The target was a radical SAM protein from Bacillales.

Target sequence: MSNYFHYVERLGIEIPVLDVDWEAYPSEVRVEILLRWEQIRGAIPDRIMKLEASIIYKQNQLDREDDFPTSCRLNSEIADLASIINDLHLWFRVNQDLESKTHH

Starting nanobody sequence: QVQLQESGGGLVQAGGSLRLSCAASGRTNSIEYVGWFRKAPGKEREFVAAINWDIDRTYYADSVKGRFAFSRDNAKNTVYLQMNSLKPEDTAVYYCVARGLSRGGFRSASNYDYWGQGTQVTVSS

The predicted pose of the binder on its target:
Amino acid sequence: MSNYFHYVERLGIEIPVLDVDWEAYPSEVRVEILLRWEQIRGAIPDRIMKLEASIIYKQNQLDREDDFPTSCRLNSEIADLASIINDLHLWFRVNQDLESKTHH
Amino acid sequence: QVQLQESGGGLVQAGGSLRLSCAASGRTNSIEYVGWFRKAPGKEREFVAAINWDIDRTYYADSVKGRFAFSRDNAKNTVYLQMNSLKPEDTAVYYCVARGLSRGGFRSASNYDYWGQGTQVTVSS
């Protein structure tokens, strides 16, 4: 099972990594991949909520910050967190595509 | 949405080297894989190499493993394929390819949405 998933530290989740077409996997392997992905995907909303809380915390610090270099750092960190959240939203929508060759 | 431009092809003698480049532009933020396929006359399109953008892990076809090296330059949105120890069998049009978030196999050409125009690599014996 770990051969089909790889942990991405930036996102804080495992993502599927498949080298052959979906139809080439035995049906029992496909079921196991889908079950594991649904478990991982189900944790994405909670992870997004934690990242959103981190953004709010940093925004409150930014509102009180007088130091320009520190304000620039906080802004950059908030932008990075927002980028991670966007990518997590994209991955959350992948569940319906595991059984299909074409996705758009 | 995503545009891919290859460069670096040409004519080279067997045993020689070439370096292909592929510059990506447009809406690249949702791209999961970038890679290379090749098409030789009378053959199907063949997987050469790909990188998973999120993991930063590179995969190679068995026929090129140890001779080709894939790398990326995130600052320039560019990937490179260093081709060493070239053989006449490597003669083909090489295509830079990219695809978005999908669980389809990365070795299958049908799973790639974006294709460059191709660059000819010719290896003379």

All structures and binding outcomes here were predicted by computation, and none was measured.

The first variant changed F to P at position 106, in the binder's CDR3 (numbered sequentially along the chain). F106 had rested against target L18 and D19 and shared a backbone hydrogen bond with L18. Predicted binding was reduced, and the starting design remained the baseline. The variant could not be placed reliably on the target. Proline lacks an amide hydrogen and restricts the backbone, so it probably disrupted the pairing between the chains.

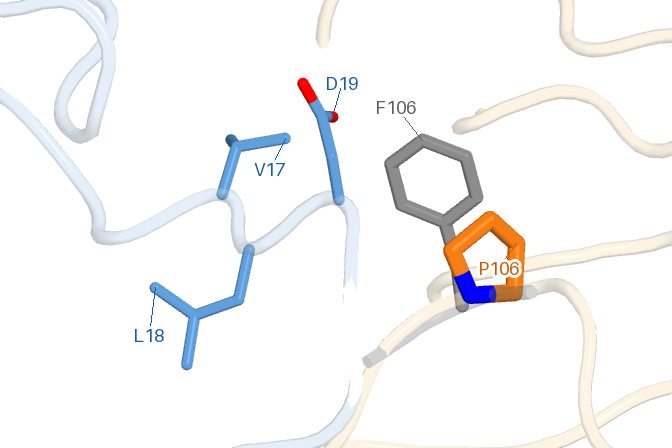
F to P at position 106 beside target V17, L18 and D19, with the old side chain gray, the new one orange and target residues blue. Here and below, any dashes link polar atoms that lie close in one sampled model; the description keeps to bonds found in a majority of the models.

Next came S to N at position 108, where the CDR3 serine had hydrogen-bonded to target D21. The modelled interface deteriorated, and serine stayed. No reliable bound arrangement emerged. Asparagine can also donate a hydrogen bond, but its greater length may have suited this spot less well.

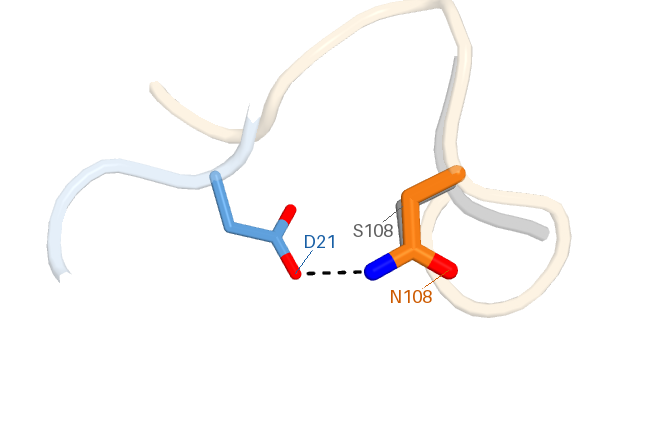
S to N at position 108, with target D21.

Two substitutions then came together: S to N at position 30 in CDR1 and R to F at position 103 in CDR3. S30 had grazed target L90, while R103 had lain against target P16, V94, D97 and L98. The variant was predicted to bind far better and became the baseline. N30 remained peripheral, but F103 contacted target P16, L18, W22, I33, L34, W37, V94 and Q96, and binder F106 gained contact with target V17. A phenyl ring probably suited this largely hydrophobic pocket better than a charged side chain, although neither substitution was tested alone.

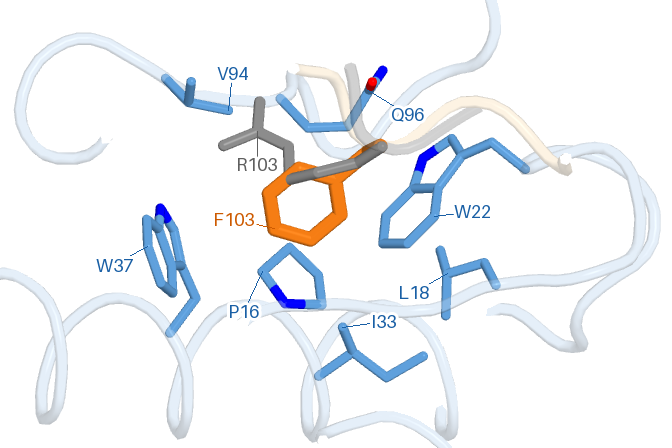
R to F at position 103, among target P16, L18, W22, I33, W37, V94 and Q96.

Y to L at position 33 in CDR1 was paired with S to N at position 102 in CDR3. The old residues had only brushed target V17 and V94, respectively. Predicted binding was reduced, and neither was kept. Binder L33 had no consistent partner and N102 still only skimmed V94, while binder F106 added a backbone hydrogen bond with target D19. These contacts did not explain the decline.

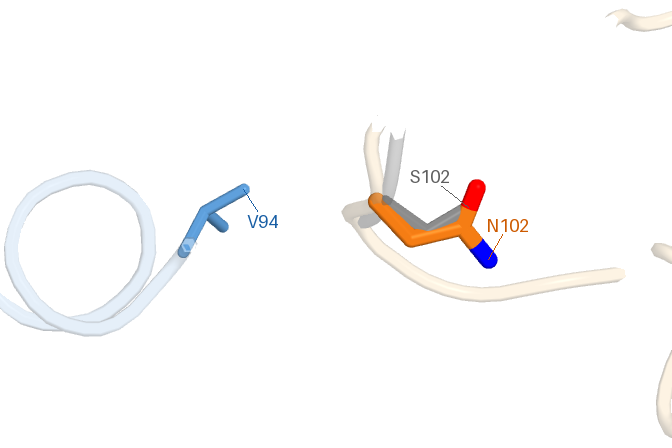
S to N at position 102, with target V94.

Another variant combined F to Y at position 103 with G to A at position 105. F103 had occupied the hydrophobic pocket, and G105, in this baseline, had lightly touched the target loop from L18 to D21. The modelled interface deteriorated, so the baseline stood. Y103 stayed in the pocket and hydrogen-bonded to target N95, and A105 met target V20. However, binder R107 lost its backbone hydrogen bond with target D19, and binder N111 its bond to target D21. Either added group may have shifted CDR3 along the loop.

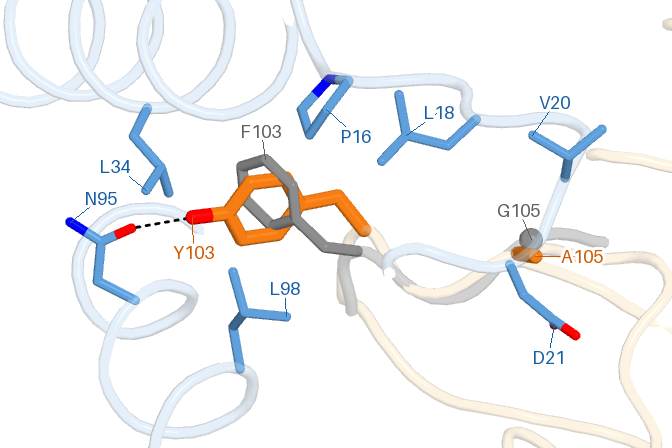
F to Y at position 103 and G to A at position 105, with target P16, L18, V20, D21, L34, N95 and L98.

Y to F at position 59 in CDR2 came with G to N at position 104 in CDR3. Y59 had made glancing contact with target V17, and G104 with target L18. Predicted binding was improved, and both substitutions entered the baseline. F59 remained marginal, whereas N104 lay against target W22 and hydrogen-bonded to its backbone. Binder I55 gained target V17, F103 exchanged target Q96 for L98, and F106 added a backbone bond with target D19. The new anchor at W22 seemed the likelier cause, though it was not isolated.

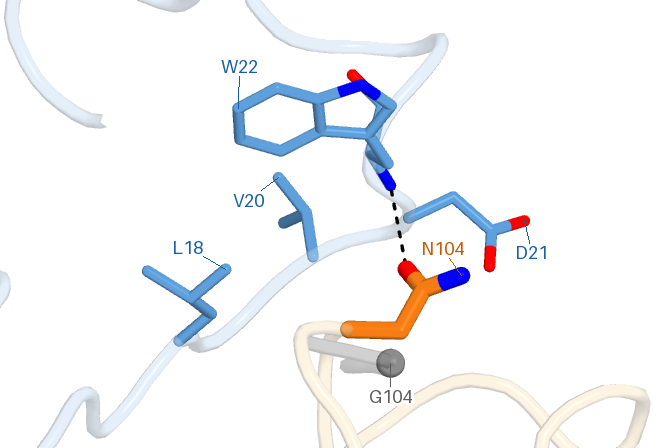
G to N at position 104, with target L18, V20, D21 and W22.

D to V at position 54 replaced a CDR2 residue that had leaned on target I15. Predicted binding was essentially unchanged, and aspartate was retained. V54 reached target V8 as well as I15, while binder N30 and F103 picked up target L90 and Q96, respectively. The extra contact apparently offered little net benefit.

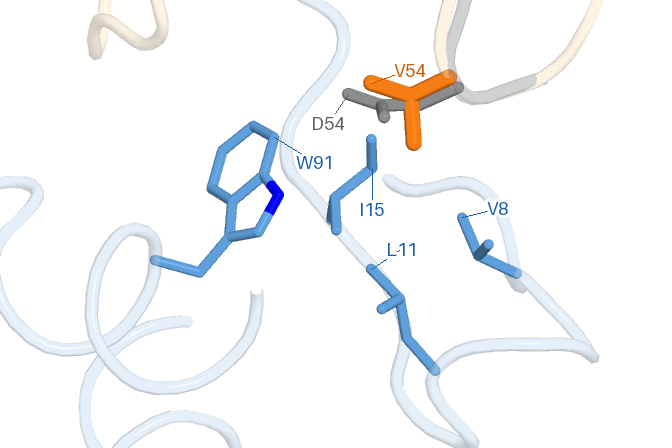
D to V at position 54, with target V8, L11, I15 and W91.

N to K at position 104 was tried with G to Y at position 105. N104 had held target W22, and G105 now shared a backbone hydrogen bond with target V20. This variant was predicted to bind worse and was dropped. K104 found no stable partner. Y105 spread along target L18 to D21 and bonded to the D19 backbone, but the V20 bond disappeared, binder F106 lost its hold on target L18, and binder I55 left target V17. The added ring contacts probably could not replace the lost hydrogen bonds.

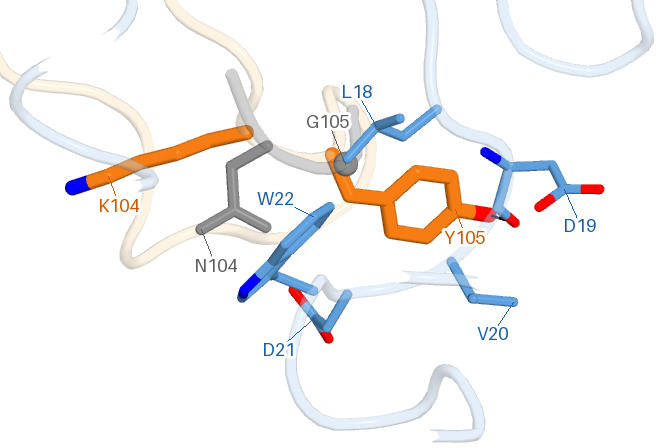
N to K at position 104 and G to Y at position 105, with target L18 through W22.

G to L at position 105 was combined with S to N at position 108, replacing the hydrogen-bond partners of target V20 and D21. Predicted binding was greatly reduced, and the baseline was kept. There was no trustworthy complex to inspect. N108 had already been unfavorable alone, and leucine may have added crowding beside the target loop.

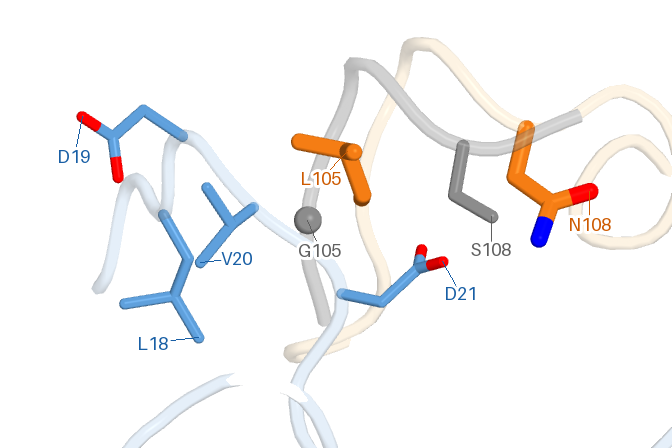
G to L at position 105 and S to N at position 108, with target L18 through D21.

S to K at position 110 altered a CDR3 residue that had just reached target D21. The modelled interface was about as good as before, and serine remained. K110 lay against D21 and formed a salt bridge with target E23. The cost of desolvating and ordering a flexible lysine may have offset the attraction.

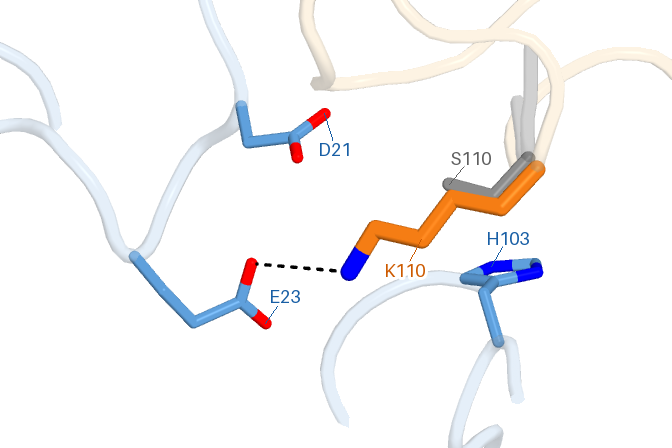
S to K at position 110, with target D21, E23 and H103.

E to Y at position 32 in CDR1 accompanied N to G at position 104. E32 had rested on target W91, and N104 had bonded to target W22. The modelled interface deteriorated sharply, and both were discarded. Y32 hydrogen-bonded to target D87 instead of contacting W91, and G104 merely grazed target L18. Binder G105 lost its bond with target V20, and F103 traded target L98 for Q96. Removing the W22 anchor plausibly contributed, but the tyrosine's share could not be separated.

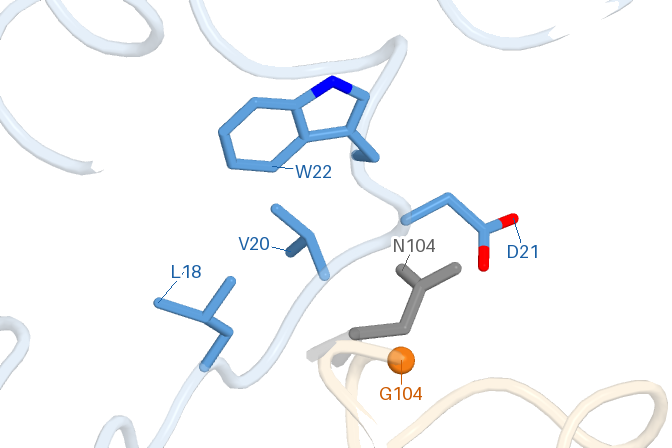
N to G at position 104, with target L18, V20, D21 and W22.

F to Y at position 103 was then paired with S to N at position 108. F103 had filled the pocket around target W22 and W37, and S108 had bonded to target D21. The pair was predicted to bind far worse and was not adopted. Y103 bonded to the backbone of target Q96 and lost contacts including target W22 and I33. N108 kept a bond to D21, but binder N104 lost its bond to W22. Both Y103 variants thus found a polar partner while losing hydrogen bonds elsewhere, suggesting that the hydroxyl displaced CDR3, although each carried a second substitution.

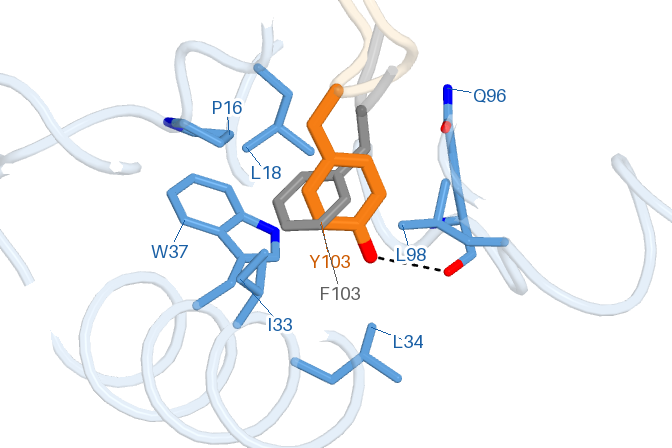
F to Y at position 103, with target P16, L18, I33, L34, W37, Q96 and L98.

I to N at position 55 in CDR2 came with N to E at position 104. I55 had contacted target H6 and V17, and N104 target W22. Predicted binding was strongly reduced, leaving the baseline in place. N55 only skimmed target H6, Y7 and V8. E104 kept a bond to the W22 backbone and added one to target Q96, but brought its negative charge near target D21. Repulsion, lost hydrophobic packing or both probably outweighed the gain.

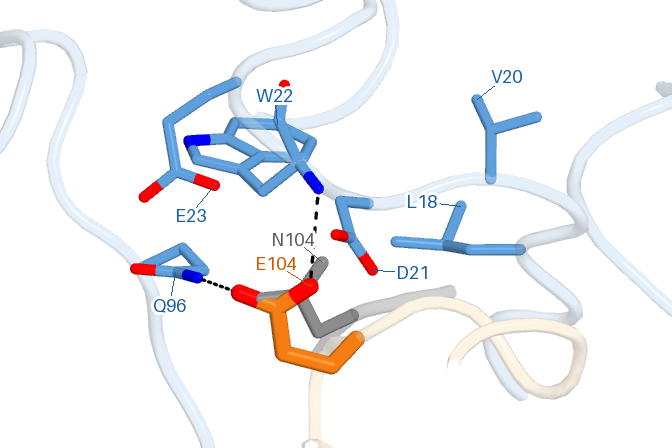
N to E at position 104, with target L18, V20, D21, W22, E23 and Q96.

G to N at position 105 was joined by S to P at position 110. G105 had paired with the backbone of target V20, and S110 had brushed target D21. Predicted binding was roughly unchanged, and neither was carried forward. P110 made no lasting contact, while N105 lay along target D19 to D21 and hydrogen-bonded to D21. This may have compensated for the lost bonds to the backbones of target D19, V20 and W22, so glycine was not strictly required.

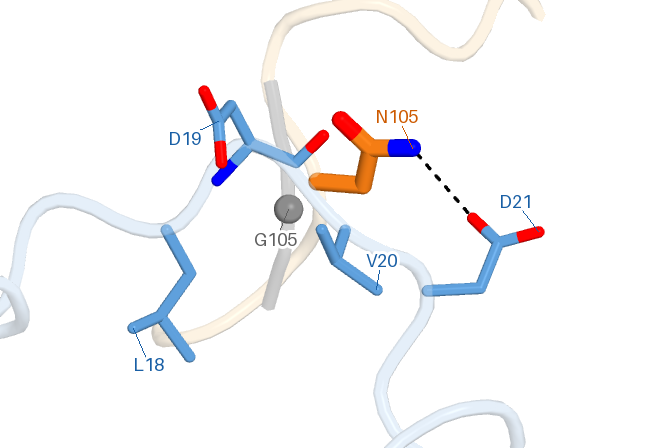
G to N at position 105, with target L18 through D21.

F to I at position 59 was tested with N to Y at position 104. F59 had grazed target V17, and N104 had both touched and bonded to target W22. The modelled interface deteriorated greatly, and the baseline held. I59 had no steady partner, and Y104 scarcely reached target W22 and D97. Binder G105 and F106 lost their backbone bonds with target V20 and L18. The bulky ring may have pushed CDR3 out of register, at a cost that a new salt bridge between binder R57 and target D19 did not repay.

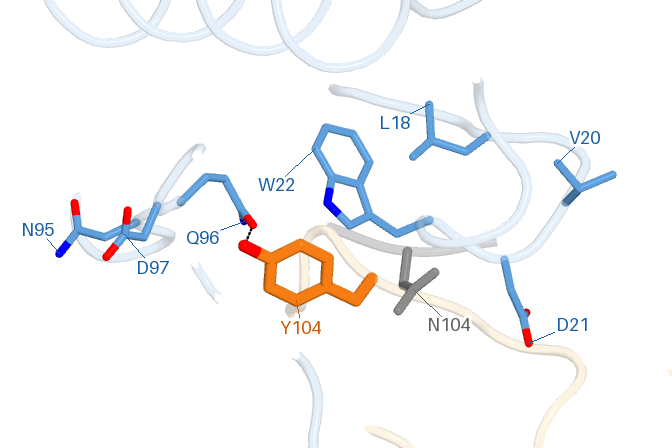
N to Y at position 104, with target L18, V20, D21, W22, N95, Q96 and D97.

F to Y at position 106 came with S to N at position 110. F106 had contacted target L18 and D19 and paired with their backbones, while S110 had sat at the edge of target D21. The variant was predicted to bind about equally well, and the baseline stayed. Y106 preserved those interactions, N110 made no regular contact, and binder R107 lost its salt bridge with target D19. Unlike proline, tyrosine left the backbone pairing intact, which probably explained its tolerance.

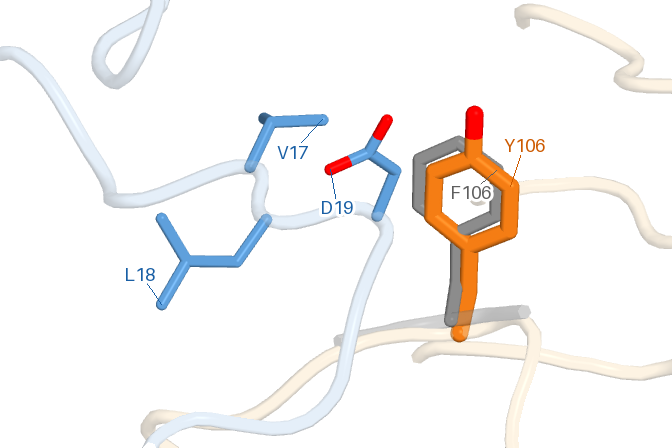
F to Y at position 106, with target V17, L18 and D19.

S to Y at position 102 replaced a CDR3 serine that had lightly touched target V94. Predicted binding was improved, and the variant became the baseline. Y102 made no persistent target contact, so the contacts did not explain the gain. An effect on the shape of CDR3 was one possibility.

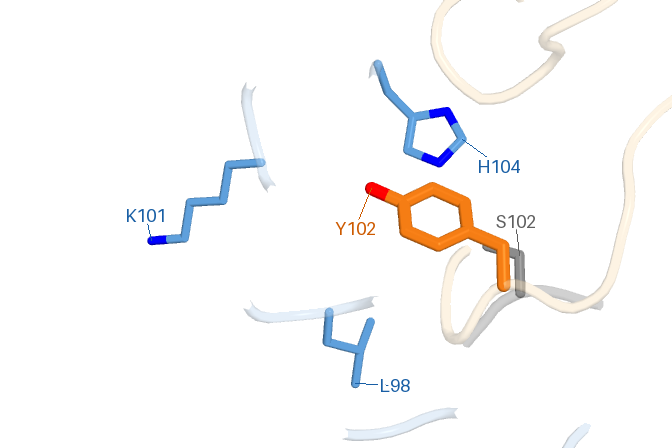
S to Y at position 102, with target L98, K101 and H104.

That variant was the best overall. It carried S to N at position 30, Y to F at position 59, S to Y at position 102, R to F at position 103 and G to N at position 104. It was predicted to bind far better than the start, with moderate confidence in the modelled interface.

Final sequence: QVQLQESGGGLVQAGGSLRLSCAASGRTNNIEYVGWFRKAPGKEREFVAAINWDIDRTFYADSVKGRFAFSRDNAKNTVYLQMNSLKPEDTAVYYCVARGLYFNGFRSASNYDYWGQGTQVTVSS

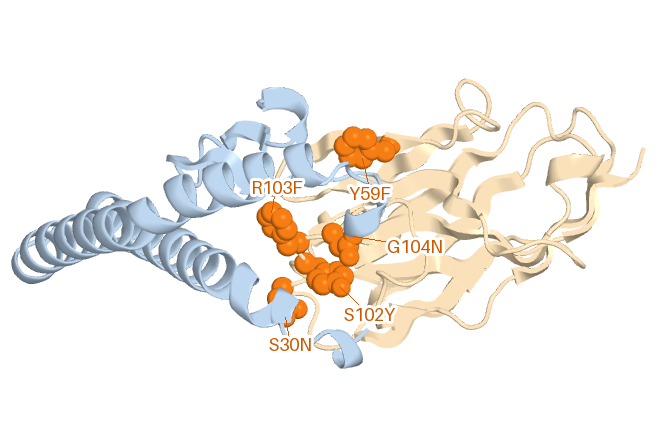
The final complex, with the target pale blue, the binder pale orange and side chains that differ from the start as orange spheres.

Taken together, the predictions favored a binder whose CDR3 filled the target's hydrophobic pocket and paired with the neighboring loop. Phenylalanine was preferred at binder position 103, among target L18, W22, I33, W37 and V94, with a compact, neutral asparagine at 104 bonding to the W22 backbone. Binder positions 105 to 107 paired with the backbone of target L18 to V20, with glycine suiting 105 and either phenylalanine or tyrosine suiting 106. The small polar side chains of binder S108 and N111 engaged target D21. Around this core, binder L101 covered target L90, W91 and V94, E32 met target W91, and hydrophobic I55 met target H6 and V17. Tyrosine was favored at 102 for reasons that remained unclear.

The predictions argued most directly against proline at binder position 106 and asparagine at 108. Paired substitutions also cautioned against tyrosine at 103, glycine or charged or bulky residues at 104, hydrophobic or aromatic side chains at 105, tyrosine at 32 and asparagine at 55. Extra contacts from positions 54 and 110 brought no clear predicted benefit.